A Helical Minibinder Against an AraC Effector-Binding Domain

The site considered here, on an AraC effector-binding domain-containing protein from Enterococcaceae, mixes aromatic and aliphatic side chains with many glutamates. A binder must cover the nonpolar surface while leaving those charges either solvated or paired. All structures are computed, and every effect on binding is judged from them rather than measured.

The target sequence is: MQLGEVIRVERPAFYVIGKEGKGLAEEGASWVPALWELATKDFEEIEFLVSDQKAEELEFWGLMSDGTNWLEPWQETGRYLAGVQVQTENFPPVGWVRWEMPAMTYLVVKTDEKNLTMMTEKMLMEVLPENNVQLSAAIQERYLPHFKEGEVELFFPVEPLATATVETVE

The starting design, a 75-residue minibinder with an N-terminal loop and two helices, is: RRYPLNSPEGQEYLRERAERYRRYAEAQALFVRMVRAQIRLRFSRDGERKRRLRREIRDLHRRYEEAVRRARAAE

Folding the sequences together gives this model.
């Protein structure tokens, strides 16, 4: 997948095991980075769950959900999972949490740190409407081990535009 | 409060979200770099590279916190 390329992907349900945190959305900078530190430092505790895969094939995910409404974009409080996709239904060891991501359709873009904000804006304001879709859940982040510095894939869960409404919390 | 995304109200909601992303652009860039560095640290086998990555992560974390503070102050 090339930088800036947008593809439509239908994914079945999948599992991610990682370090979960919850907190105020406005304070995410104080609690989210630690989750990645813990997940990577203690990764050997869950390596058995991905032992059938090569390290370069692992999928690392930053998953987000509103603190109250499952998988909706953060409003007042947020949940975040810093983890790795697993191919098994095994439960995680103590200290780790499993999220089951439902089957969804996504628009996916590979971007980098310089273009992250511009690409997110373009997706929401131009690409999604041009494809007659709208966001159906929070935007999720995938990091593959071979990515260059600052690269990330953004997964935009989508549904047909004609059936959706926007709810605000302010 | 409920708006179709293709309505003027839905478009204004999306525009507000995009403006928030722009205010947090520096912070988001630093966060993505920090995550990648953490993943690379986990799979590095060279001691000198590991020490370099640990220093980089500490620097990125500090800069990330500063960038978030600046973005919040601009709100």
């Amino acid at each position: 997948m090339q930088l800036g390329e947008v593809i439509r992907v239908e994914r079945p349900a999948f599992y991610v095991i990682g370090k979960e945190g919850k907190g105020l959305a406005e304070e995410g900078a104080s609690w989210v980075p630690a989750l990645w530190e813990l997940a990577t430092k203690d990764f050997e505790e869950i390596e058995f769950l991905v032992s059938d895969q090569k390290a370069e094939e692992l999928e690392f995910w930053g998953l987000m959900s509103d603190g109250t409404n499952w998988l909706e974009p953060w409003q007042e409080t947020g949940r975040y999972l810093a983890g790795v996709q697993v191919q098994t239904e095994n439960f995680p060891p103590v200290g780790w949490v499993r999220w089951e991501m439902p089957a969804m359709t996504y628009l996916v873009v590979k971007t980098d740190e310089k273009n992250l904000t511009m690409m997110t804006e373009k997706m929401l304001m131009e690409v999604l409407p041009e494809n007659n879709v709208q966001l159906s859940a929070a935007i999720q982040e995938r990091y593959l081990p071979h990515f260059k510095e600052g690269e990330v894939e953004l997964f935009f869960p989508v549904e047909p535009l004609a059936t959706a409404t926007v709810e605000t919390v302010e | 409060r409920r708006y179709p995304l293709n309505s003027p109200e839905g478009q204004e909601y999306l525009r507000e979200r995009a403006e928030r992303y722009r205010r947090y652009a520096e912070a988001q860039a630093l966060f993505v770099r920090m995550v990648r560095a953490q993943i690379r640290l986990r799979f590095s086998r060279d001691g000198e590279r590991k020490r370099r990555l640990r220093r980089e992560i500490r620097d990125l974390h500090r800069r990330y916190e500063e960038a978030v503070r600046r973005a919040r102050a601009a709100e």

When it comes to the binder mutation Tyr21Asn, predicted binding gets far better. In helix 1, the tyrosine lies against target Thr120 and Leu124, whereas asparagine only grazes target Thr117 and Thr120. Binder Pro4 and Arg17 gain contacts, while Arg2 loses a salt bridge and Tyr3 a backbone hydrogen bond. Removing the bulky ring may let the helix settle more comfortably. This mutant becomes the baseline.

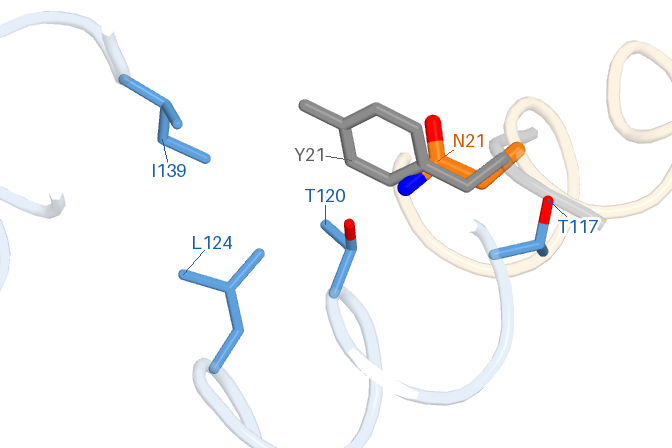
Tyr21Asn is shown near target Thr117, Thr120 and Leu124, with the old side chain gray, the new one orange and target residues blue. Only one of the repeated predictions is pictured each time, with dashes for its possible hydrogen bonds; the text follows the consensus of the predictions, so the two can differ.

With Tyr3Phe in place, the binder is predicted to bind about as well. The loop tyrosine brushes target Gln134 and Val166, and phenylalanine only Gln134, so the hydroxyl seems dispensable. The baseline stands.

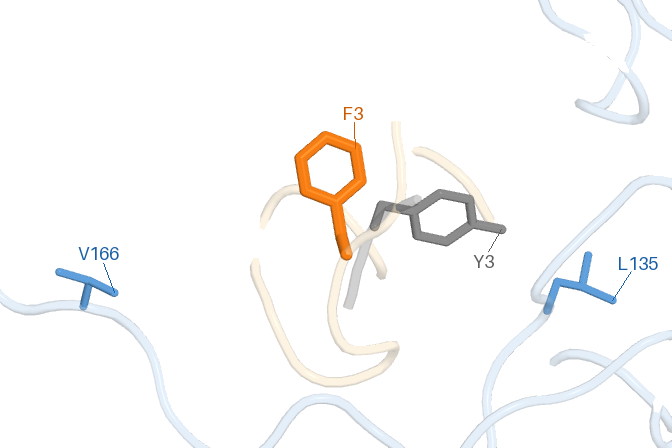
Tyr3Phe is shown with target Leu135 and Val166.

The modelled grip of the Phe31Asp mutant loosens greatly, and it is discarded. The helix 1 phenylalanine rests on target Val32 and Trp36; with aspartate, the binder cannot be placed reliably. A short carboxylate probably covers this nonpolar patch poorly and is costly to strip of water.

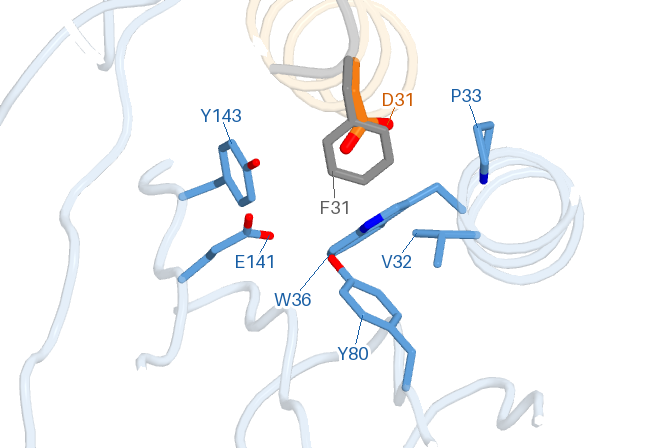
Phe31Asp is shown with target Val32, Pro33 and Trp36.

The verdict on Arg23Pro is improved predicted binding, and the mutation is carried forward. Neither residue holds a contact with the target. Elsewhere, binder Gln11 gains a hydrogen bond to the backbone of target Met125, Gln28 gains one to target Thr117, and Gln38 settles against target Thr40, while the Pro4 and Arg17 contacts disappear. Proline usually disturbs a helix, and here it may bend helix 1 favorably.

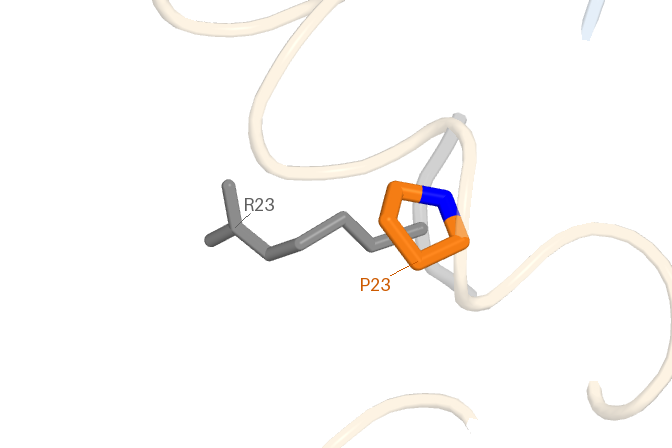
Arg23Pro is shown with no target residue close enough to draw.

As for Asn6Met, predicted binding gets worse, so asparagine stays. This loop position trades contact with target Leu161 for Pro129. Binder Arg36 gains a hydrogen bond to the backbone of target Pro145, but Gln11 loses its own, suggesting that the longer, greasier side chain shifts the N-terminal region unhelpfully.

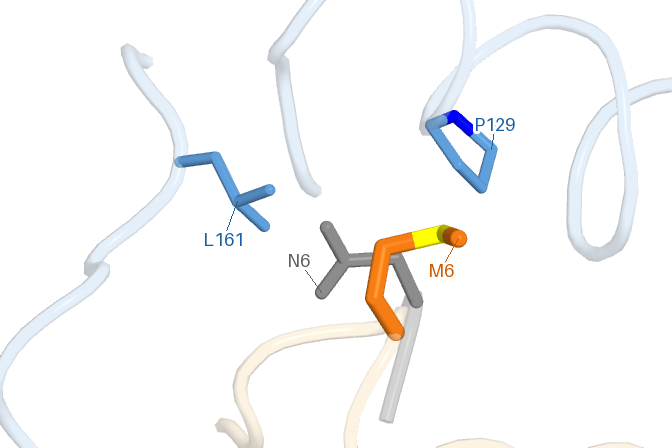
Asn6Met is shown with target Pro129 and Leu161.

With Tyr64Leu in place, expected binding is much the same, and the baseline holds. The helix 2 tyrosine covers target Ala29 and Pro33, while leucine reaches only Pro33; binder Arg2 also gains a salt bridge to target Glu72. A smaller hydrophobic group apparently suffices.

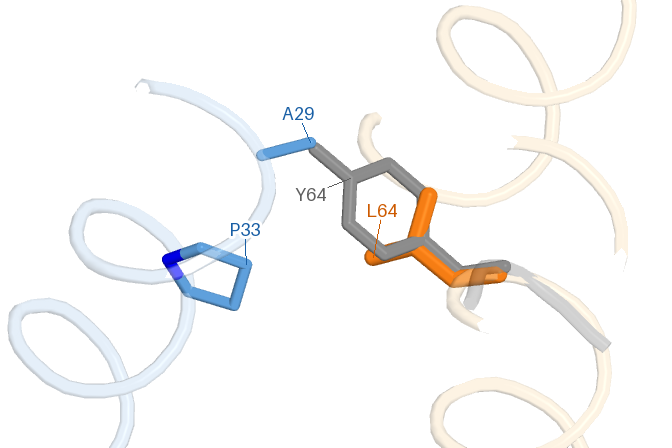
Tyr64Leu is shown with target Ala29 and Pro33.

The predicted grip of the Val35Tyr mutant loosens sharply. Valine, in helix 1, nestles against target Trp36 and Tyr143, whereas the mutant finds no dependable binding arrangement. There is probably too little room for another ring, and valine is retained.

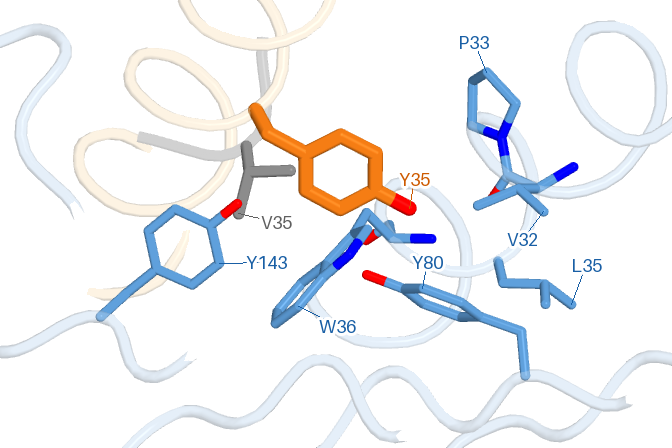
Val35Tyr is laid onto the earlier pose beside target Trp36, Tyr80 and Tyr143.

The verdict on Ala25Pro is greatly reduced predicted binding, and it is set aside. Alanine sits against target Thr117; with proline, the binder's placement becomes uncertain. Proline lacks the amide hydrogen that a helix uses, and the distortion may be harmful here because this position, unlike 23, meets the target.

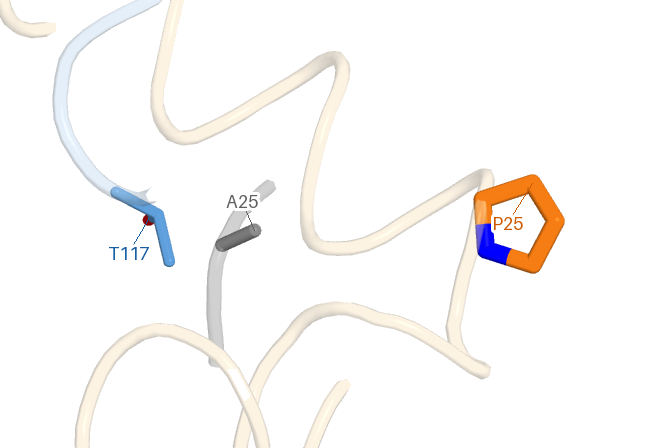
Ala25Pro is laid onto the earlier pose beside target Thr117.

When it comes to Leu14Ile, computed binding gets worse, and leucine remains. Both isomers touch target Leu124 and Met125, and the Arg36 bond to target Pro145 appears, so the contacts do not explain the loss. Branching next to the backbone may suit helix 1 less well.

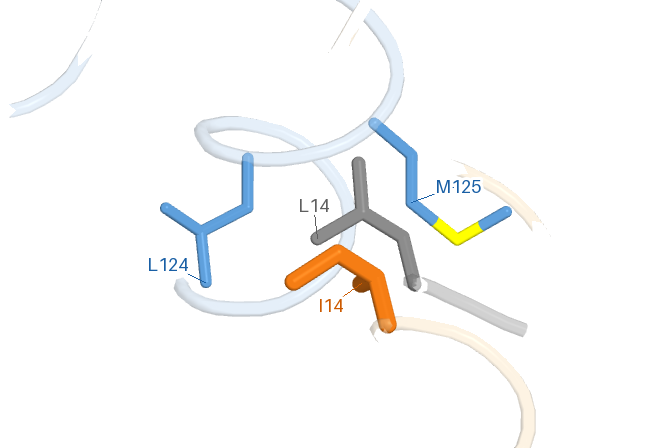
Leu14Ile is shown with target Leu124 and Met125.

With Arg40Gln in place, the binder is expected to bind about equally, leaving the baseline unchanged. This helix 1 arginine has no persistent partner in the baseline, and glutamine merely skims target Phe147, so the charge seems to matter little.

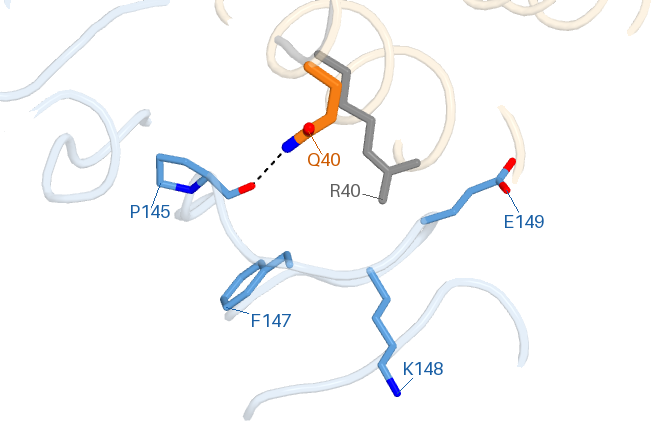
Arg40Gln is shown with target Phe147, Lys148 and Glu149.

The computed grip of the Val32Tyr mutant loosens severely, and it is dropped. The binder's valine, in helix 1, fits against target Gly150 and Val152. Tyrosine instead meets target Thr40, Phe43 and Phe60, with the binder docked differently, presumably because the ring cannot fit the original space.

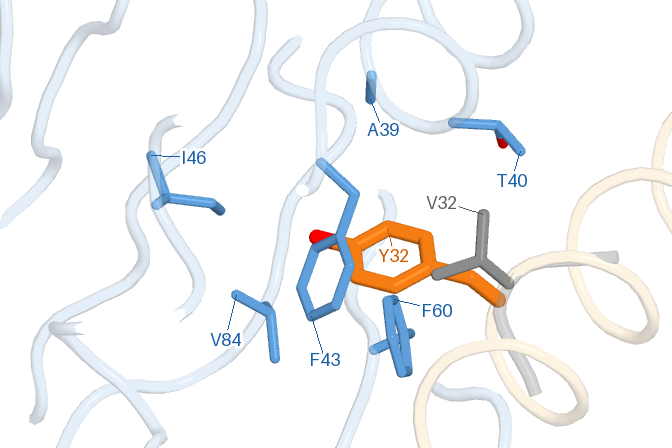
Val32Tyr is shown with target Thr40, Phe43 and Phe60, the old binder laid onto the new pose.

The verdict on Arg2Glu is essentially unchanged predicted binding, and the baseline is kept. The loop arginine only brushes target Val166 and Glu167, and glutamate makes no lasting contact, although the Arg36 bond recurs. So loose an attachment may explain why charge reversal is tolerated.

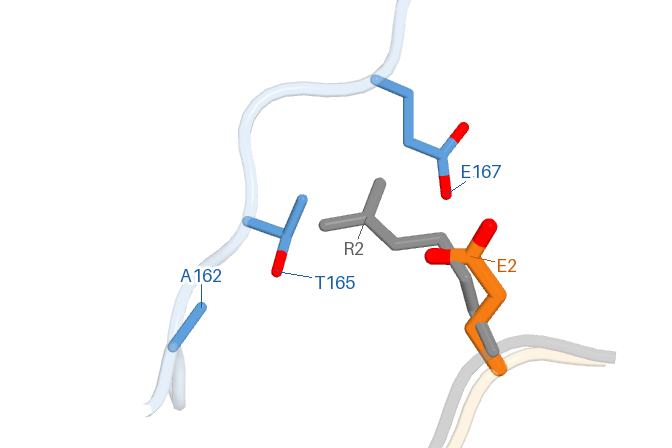
Arg2Glu is shown with target Ala162, Thr165 and Glu167.

As for Arg17Lys, predicted binding stays about where it was, as does the baseline. Arginine lightly touches target Thr120 and Leu124 from helix 1, and lysine has no regular partner. Binder Tyr3 and Arg36 gain hydrogen bonds to the target backbone without evident benefit.

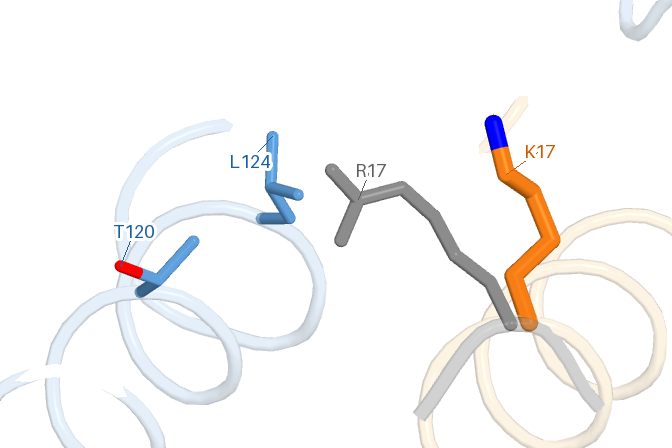
Arg17Lys is shown with target Thr120 and Leu124.

With Tyr24Trp in place, the binder is predicted to bind better, and the mutation is adopted. Tyrosine makes no sustained contact from helix 1, but the larger indole reaches target Ala29. Binder Tyr64 gains a hydrogen bond to that residue's backbone, and Arg72 one to target Ser30, while Arg22 loses its salt bridge to target Glu121 and Met34 its contact with target Pro33. Closer engagement around target Ala29 may account for the gain. The Arg36 bond also forms, but it accompanies neutral and worse mutants too.

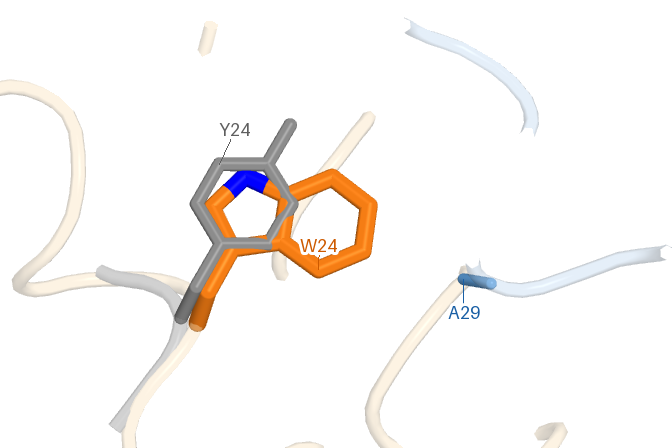
Tyr24Trp is shown with target Ala29.

The modelled grip of the Ala25Val mutant neither tightens nor loosens appreciably, so alanine stays. Both residues lean on target Thr117, which suggests that proline's penalty here comes from backbone geometry rather than size.

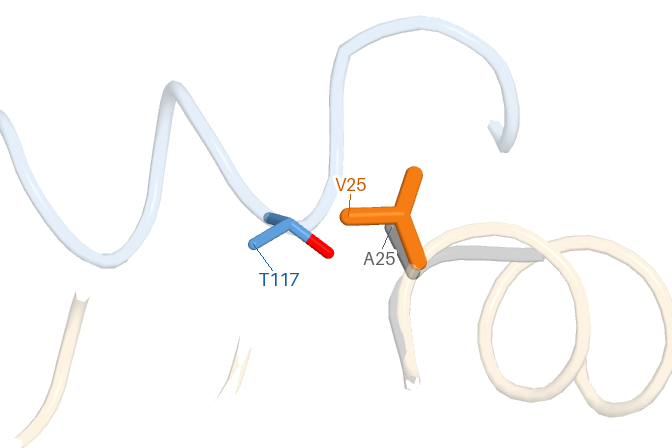
Ala25Val is shown with target Thr117.

The best design overall is Tyr21Asn+Arg23Pro+Tyr24Trp, which has a confidently modelled interface and is predicted to bind far better than the start. Its sequence is: RRYPLNSPEGQEYLRERAERNRPWAEAQALFVRMVRAQIRLRFSRDGERKRRLRREIRDLHRRYEEAVRRARAAE

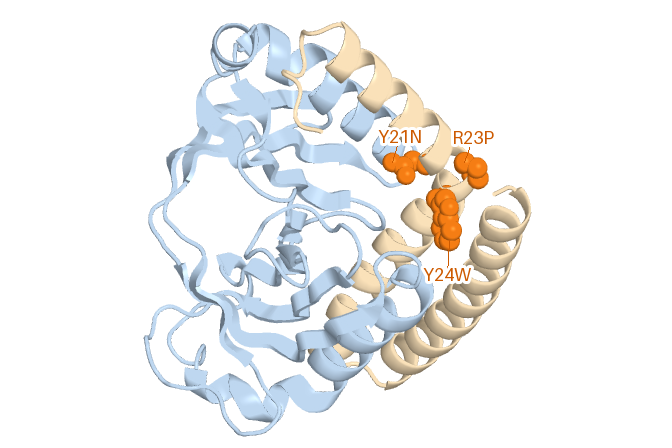
The final complex is shown with the target pale blue, the binder pale orange and the Tyr21Asn+Arg23Pro+Tyr24Trp side chains as orange spheres.

The predictions favor a closely fitted nonpolar face on helix 1: an aromatic ring at 31 against target Trp36, compact valines at 32 and 35, leucine at 14, and alanine or valine at 25. Binder Ile39 and Phe43 extend this face over target Phe60, while Arg33 and Arg42 pair with target Glu149 and Glu47, though these four positions are untested. Around this core, the models prefer asparagine to tyrosine at 21, proline to arginine at 23, and a tryptophan at 24 that reaches target Ala29. Binder positions 2, 3, 17, 40 and 64 tolerate the replacements tried. The predictions disfavor aspartate at 31, tyrosine's bulk at 32 or 35 and proline at 25, and less strongly isoleucine at 14 and methionine at 6.